Side-chain changes in a minibinder for a cyanobacterial FHA domain-containing protein

The target is an FHA domain-containing protein from Cyanobacteriota.

Target sequence: MSELTLQWSEFGQTKIQVLRDQQPSKQLGKIRLGRDPALCDIVFQERSVSGLHVEIFFQPQAQQFFIRNLRQQNPPLVDGTLLKQGDLPVRTGSRIKLGRVELQITAMTITPAATPPTFPKSGPPSTAAYGLQCPQCHHVAAYSNDAIKQDCPMCGHSMATSNTVFIGKP

Starting binder sequence: MSRIEKEKFKREMKEIIYKMYDLIDEMEDIINKNFPPGDKTAERLIKYLAKMFMTLSEMVDELEAL

Every structure here is modeled, and every effect on binding is a prediction rather than a measurement.

Step 1. Mutating Asp29 to Glu, in the binder's first helix, lowers predicted affinity relative to the starting design, which remains the incumbent, or best design so far. The mutation keeps the negative charge and lengthens the side chain by one methylene group. Neither design can be placed reliably on the target, so contacts cannot explain the difference.

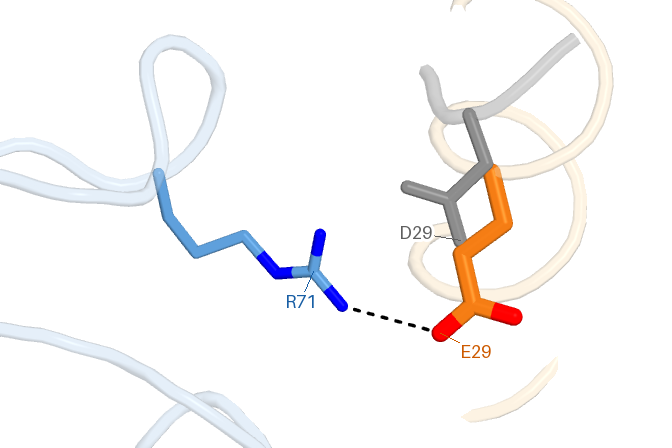
Asp29 to Glu is shown with target Arg71, with the old side chain in gray, the new one in orange and the target in blue. Throughout, dashed lines are the polar contacts of just the one model drawn; the description keeps to bonds found in a majority of the models.

Step 2. Asp25 to Leu, one turn earlier in the same helix, comes out behind in the prediction and is dropped. Leucine branches much as aspartate does, but offers hydrocarbon in place of a charged carboxylate. The binding geometry is uncertain both before and after the mutation.

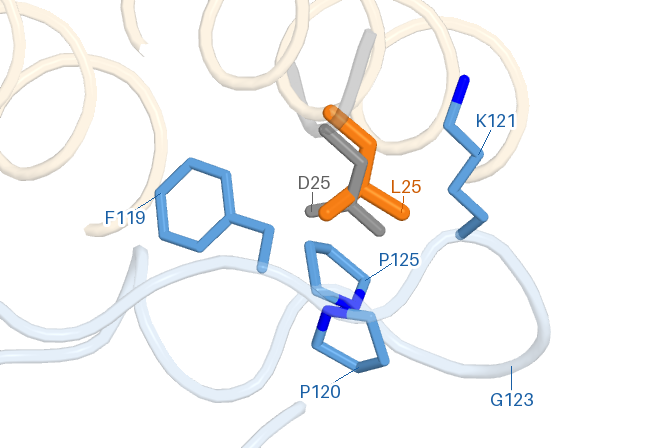
Asp25 to Leu appears with target Phe119, Pro120, Lys121, Gly123 and Pro125, with the old binder laid onto the new pose.

Step 3. With Leu49 to Pro, in the binder's second helix, predicted affinity is lower, and leucine stays. There is no dependable model of either complex. Proline lacks the amide hydrogen needed for a helical hydrogen bond, so a disturbed helix is a plausible cause.

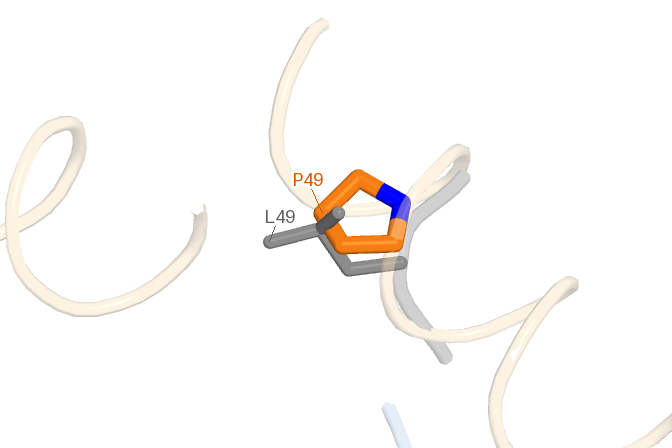
Leu49 to Pro is shown with the old binder laid onto the new pose and no target residue near enough to draw.

Step 4. Ile24 to Arg puts the design behind the incumbent in the prediction and is set aside. A branched hydrophobic residue on the first helix gives way to a long, positively charged one. The binder's placement remains unresolved, so no particular contact accounts for the result.

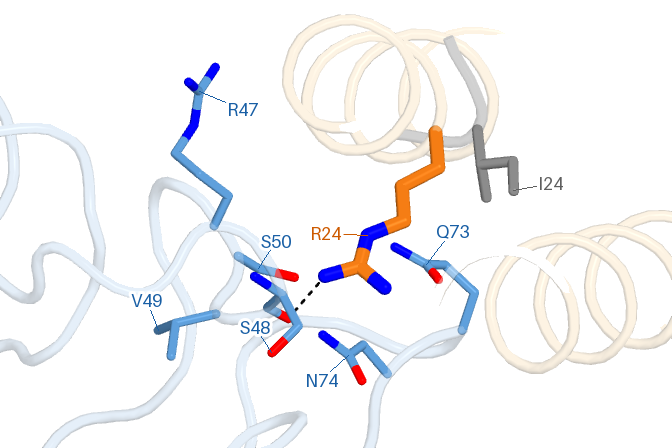
Ile24 to Arg is drawn with target Arg47, Ser48, Val49, Ser50, Gln73 and Asn74.

Step 5. Changing Asp29 to Trp gives lower predicted affinity, and aspartate is retained. Again, neither model offers trustworthy contacts. Since both a longer acid and a bulky aromatic fall short here, the position may prefer a short side chain.

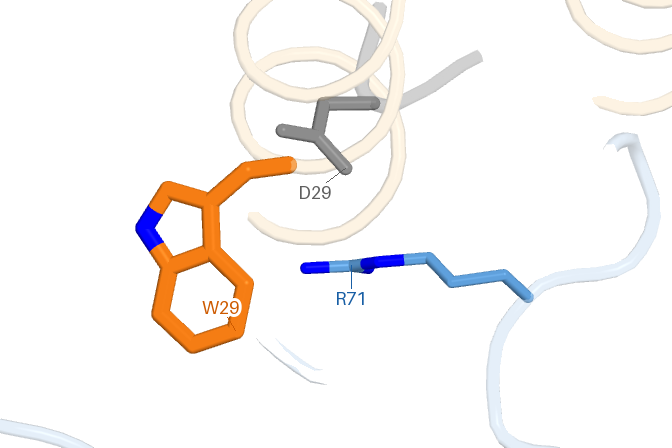
Asp29 to Trp is shown with target Arg71.

Step 6. Asp25 to Asn comes out behind in the prediction, leaving the starting design as the incumbent. Asparagine preserves the size of aspartate while removing its charge. Together with the leucine result, this suggests that the charge is useful, although no reliable binding geometry shows why.

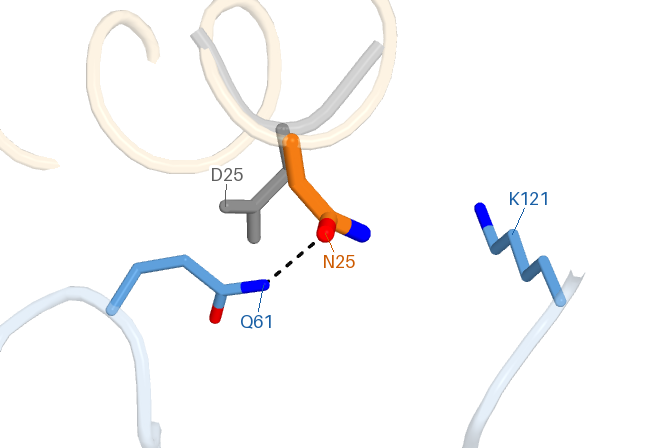
Asp25 to Asn appears with target Gln61 and Lys121, with the old binder superimposed on the new pose.

Step 7. With Asp25 to Glu, predicted affinity is higher, and the variant becomes the incumbent. The binder, previously without a clear placement, now settles against the target's loops. Glu25 forms salt bridges with target Arg35 and Arg71, lies against Arg71, and hydrogen bonds to the backbone of target Gly51. The extra methylene probably carries the charge to partners that aspartate cannot easily reach.

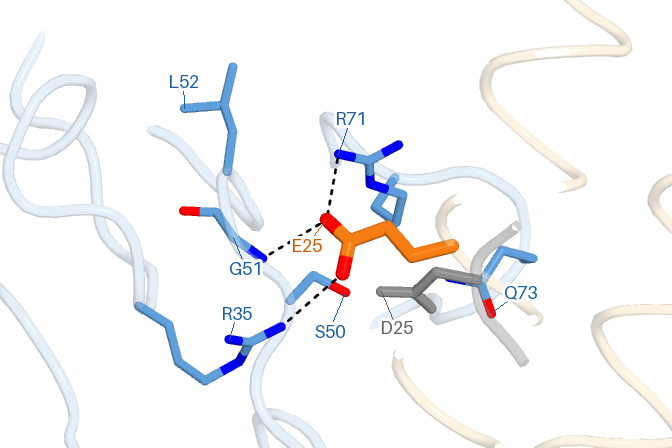
Asp25 to Glu is drawn with target Arg35, Ser50, Gly51, Leu52, Arg71 and Gln73.

Step 8. Ser57 to Ile, in the second helix, comes out ahead in the prediction and is carried forward with Glu25. Serine makes a backbone hydrogen bond to target Arg100, whereas isoleucine rests against target Ser48, Gly99 and Arg100. Elsewhere, binder Glu25 gains a backbone hydrogen bond to target Arg71, binder Asp22 loses its salt bridge with target Arg35, and binder Glu28 loses its hydrogen bond to target Gln73. A side chain larger than serine may fill the space beside these loops better.

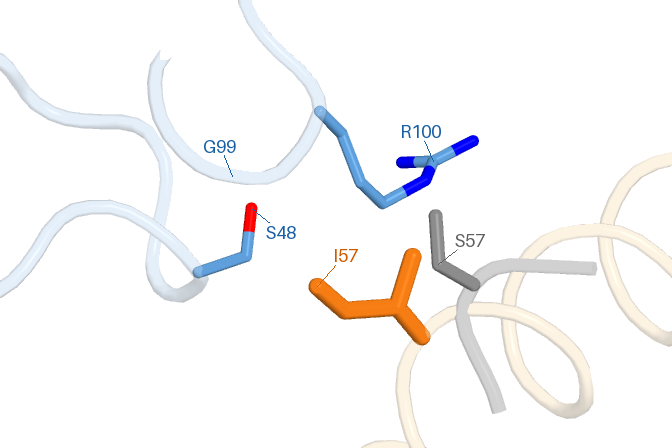
Ser57 to Ile is shown with target Ser48, Gly99 and Arg100.

Step 9. Leu49 to His falls far behind in the prediction and is discarded. Leucine only grazes target Gln73, while histidine makes fuller contact and binder Glu28 regains its hydrogen bond to that residue. These gains do not explain the loss. Given the proline result as well, leucine may matter mainly for supporting the binder's own fold.

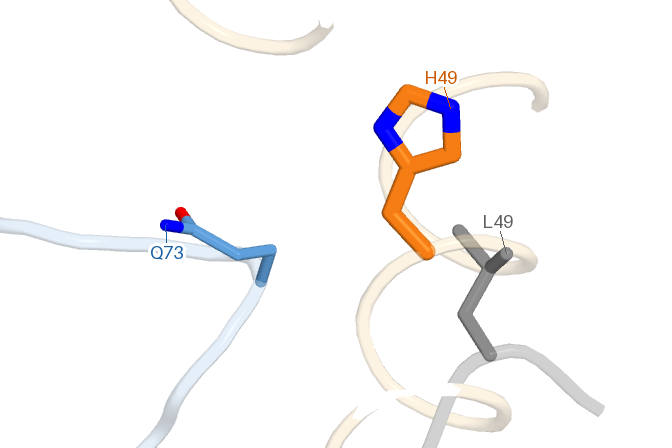
Leu49 to His appears with target Gln73.

Step 10. Mutating Tyr18 to Ser, in the first helix, leaves predicted affinity about the same, and the incumbent keeps tyrosine. Serine still touches target Arg47, but the backbone hydrogen bond to it disappears. Meanwhile, binder Asp22 recovers its salt bridge with target Arg35. The changes may offset each other, and the aromatic ring seems dispensable.

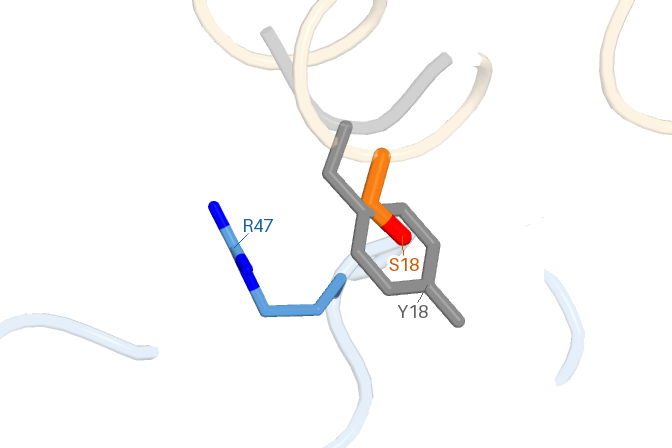
Tyr18 to Ser is drawn with target Arg47.

Step 11. Ile57 to Asn finishes roughly level with the incumbent in the prediction and is not adopted. Asparagine keeps the contact with target Arg100 but gives up those with Ser48 and Gly99. Neither the broader packing of isoleucine nor its hydrophobic character therefore appears essential.

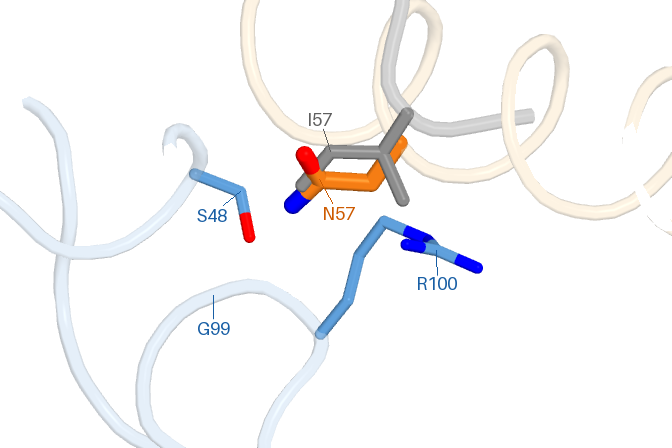
Ile57 to Asn is shown with target Ser48, Gly99 and Arg100.

Step 12. After Glu25 to Arg, predicted affinity is far lower, so glutamate stays. In the incumbent, Glu25 forms a salt bridge with target Arg35 and meets target Arg71 through packing and a backbone hydrogen bond. The variant has no well-defined placement. Repulsion between the new positive charge and those arginines is a likely reason.

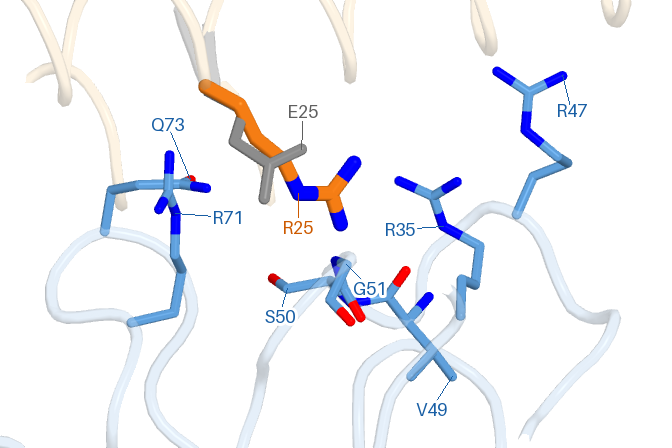
Glu25 to Arg appears with target Arg35, Arg47, Val49, Ser50, Gly51, Arg71 and Gln73, with the variant laid onto the earlier design's pose.

Step 13. Glu25 to His comes out far behind in the prediction, and the incumbent stands. The model again loses a dependable binding geometry. Histidine is mostly uncharged at neutral pH and cannot replace the salt bridge with target Arg35, which suggests that losing the acid is costly even without reversing the charge.

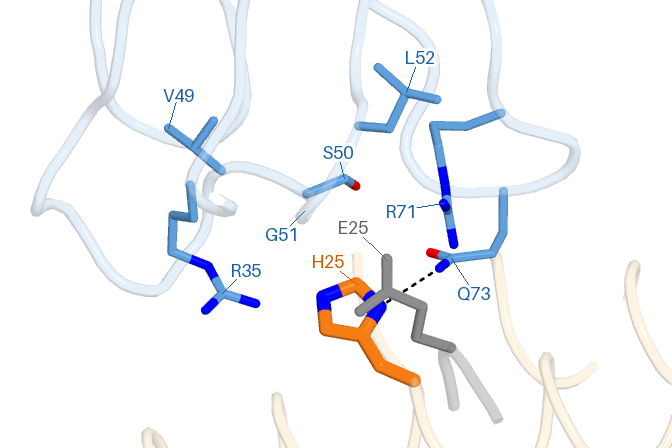
Glu25 to His is drawn with target Arg35, Val49, Ser50, Gly51, Leu52, Arg71 and Gln73.

Step 14. Asp61 to Pro, late in the second helix, lowers predicted affinity and is not kept. Aspartate forms a salt bridge with target Arg100, whereas proline merely rests against it. Binder Glu64 picks up a salt bridge with that arginine, and binder Glu28 gains contact with target Gln72. These apparently do not make up for the lost charge pair, possible strain in the helix, or both.

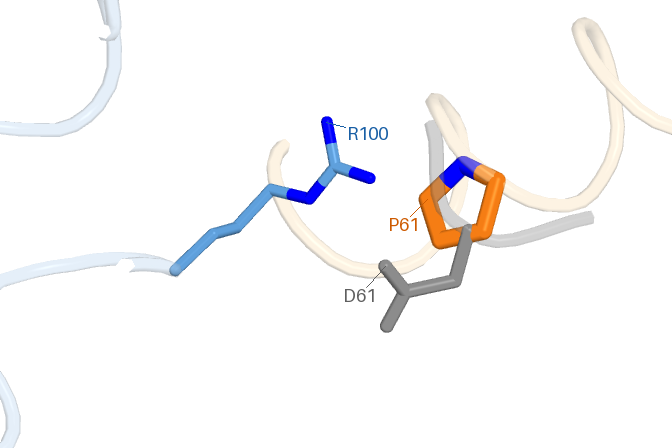
Asp61 to Pro is shown with target Arg100.

Step 15. Phe53 to Asn, in the second helix, moves the design ahead in the prediction and joins Glu25 and Ile57 in the incumbent. The phenyl ring lies against target Ser48 and Asn74, while the smaller amide hydrogen bonds to Asn74. Binder Glu28 also regains its hydrogen bond to target Gln73. This polar patch seems better matched by a hydrogen-bonding partner than by a large nonpolar ring.

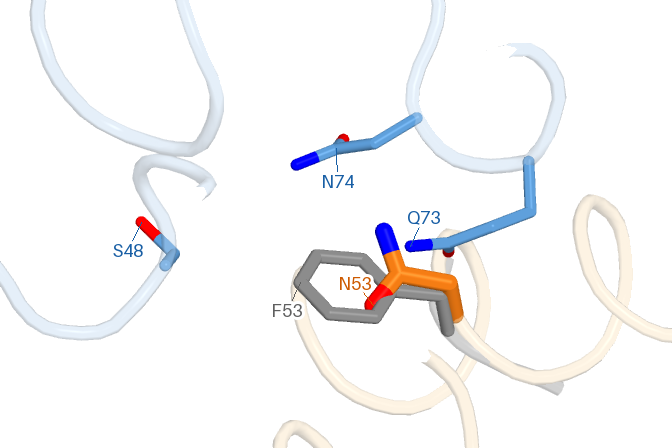
Phe53 to Asn appears with target Ser48, Gln73 and Asn74.

Step 16. With Ile57 to Thr, predicted affinity is lower, and isoleucine is retained. Threonine touches target Arg100 but no longer Ser48 or Gly99. Binder Asn53 shifts its hydrogen bond from target Asn74 to Gln73, while binder Glu25 and Leu49 gain contacts with target Ser50 and Gln73, respectively. Asparagine at position 57 gives up the same packing without evident cost in step 11, so the shift at Asn53 may contribute here, though the contacts do not settle the cause.

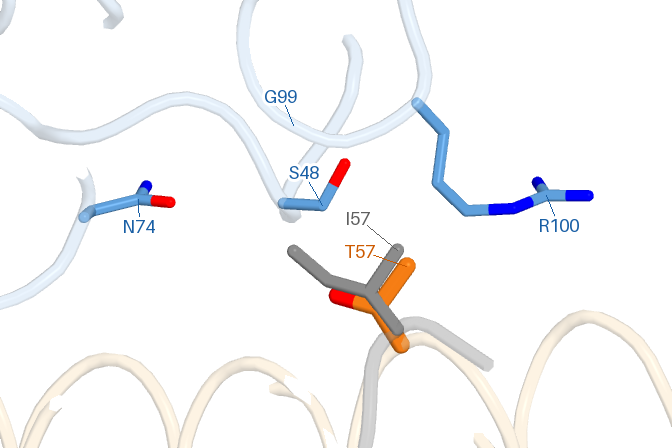
Ile57 to Thr is drawn with target Ser48, Asn74, Gly99 and Arg100.

The best design overall is the incumbent from step 15, which combines Asp25 to Glu, Phe53 to Asn and Ser57 to Ile. It comes out far ahead of the starting design in the prediction, and its interface is modeled with confidence.

Final binder sequence: MSRIEKEKFKREMKEIIYKMYDLIEEMEDIINKNFPPGDKTAERLIKYLAKMNMTLIEMVDELEAL

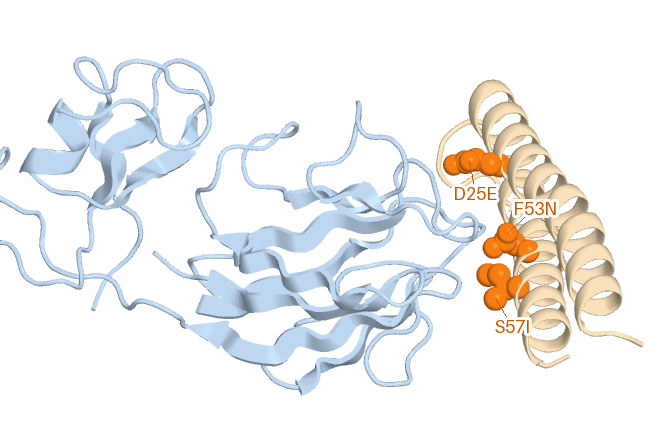
The whole final complex is shown with the target in pale blue, the binder in pale orange and the side chains that differ from the start as orange spheres.

Against this target, the predictions favor a binder that presents acidic side chains to arginine-rich loops. The clearest preference is for glutamate at binder position 25, which pairs with target Arg35 and Arg71 and appears to supply both the charge and the reach required. In the final model, binder Asp22 pairs with target Arg47, binder Glu28 and Asp29 with target Arg71, and binder Asp61 with target Arg100. Aspartate is preferred over the alternatives tried at positions 29 and 61.

Beside these charge pairs, the predictions favor a small polar residue, asparagine, at position 53 to hydrogen bond with target Asn74, while binder Glu28 hydrogen bonds to the neighboring Gln72 and Gln73. Position 57 suits isoleucine against target Arg100, with asparagine about equal when tested alongside Phe53. Further packing comes from binder Tyr18 and Tyr21 at target Arg47, binder Ile24, Ile46 and Ala50 at target Gln73, and binder Val60 at target Arg100. Of these, only positions 18 and 24 are varied, and position 18 tolerates serine.

The predictions argue against shortening, neutralizing or reversing the acid at position 25, and against arginine at 24, phenylalanine at 53, or serine or threonine at 57. They also favor keeping leucine at position 49, despite its slight contact with the target, and avoiding proline at both sites tried in the second helix.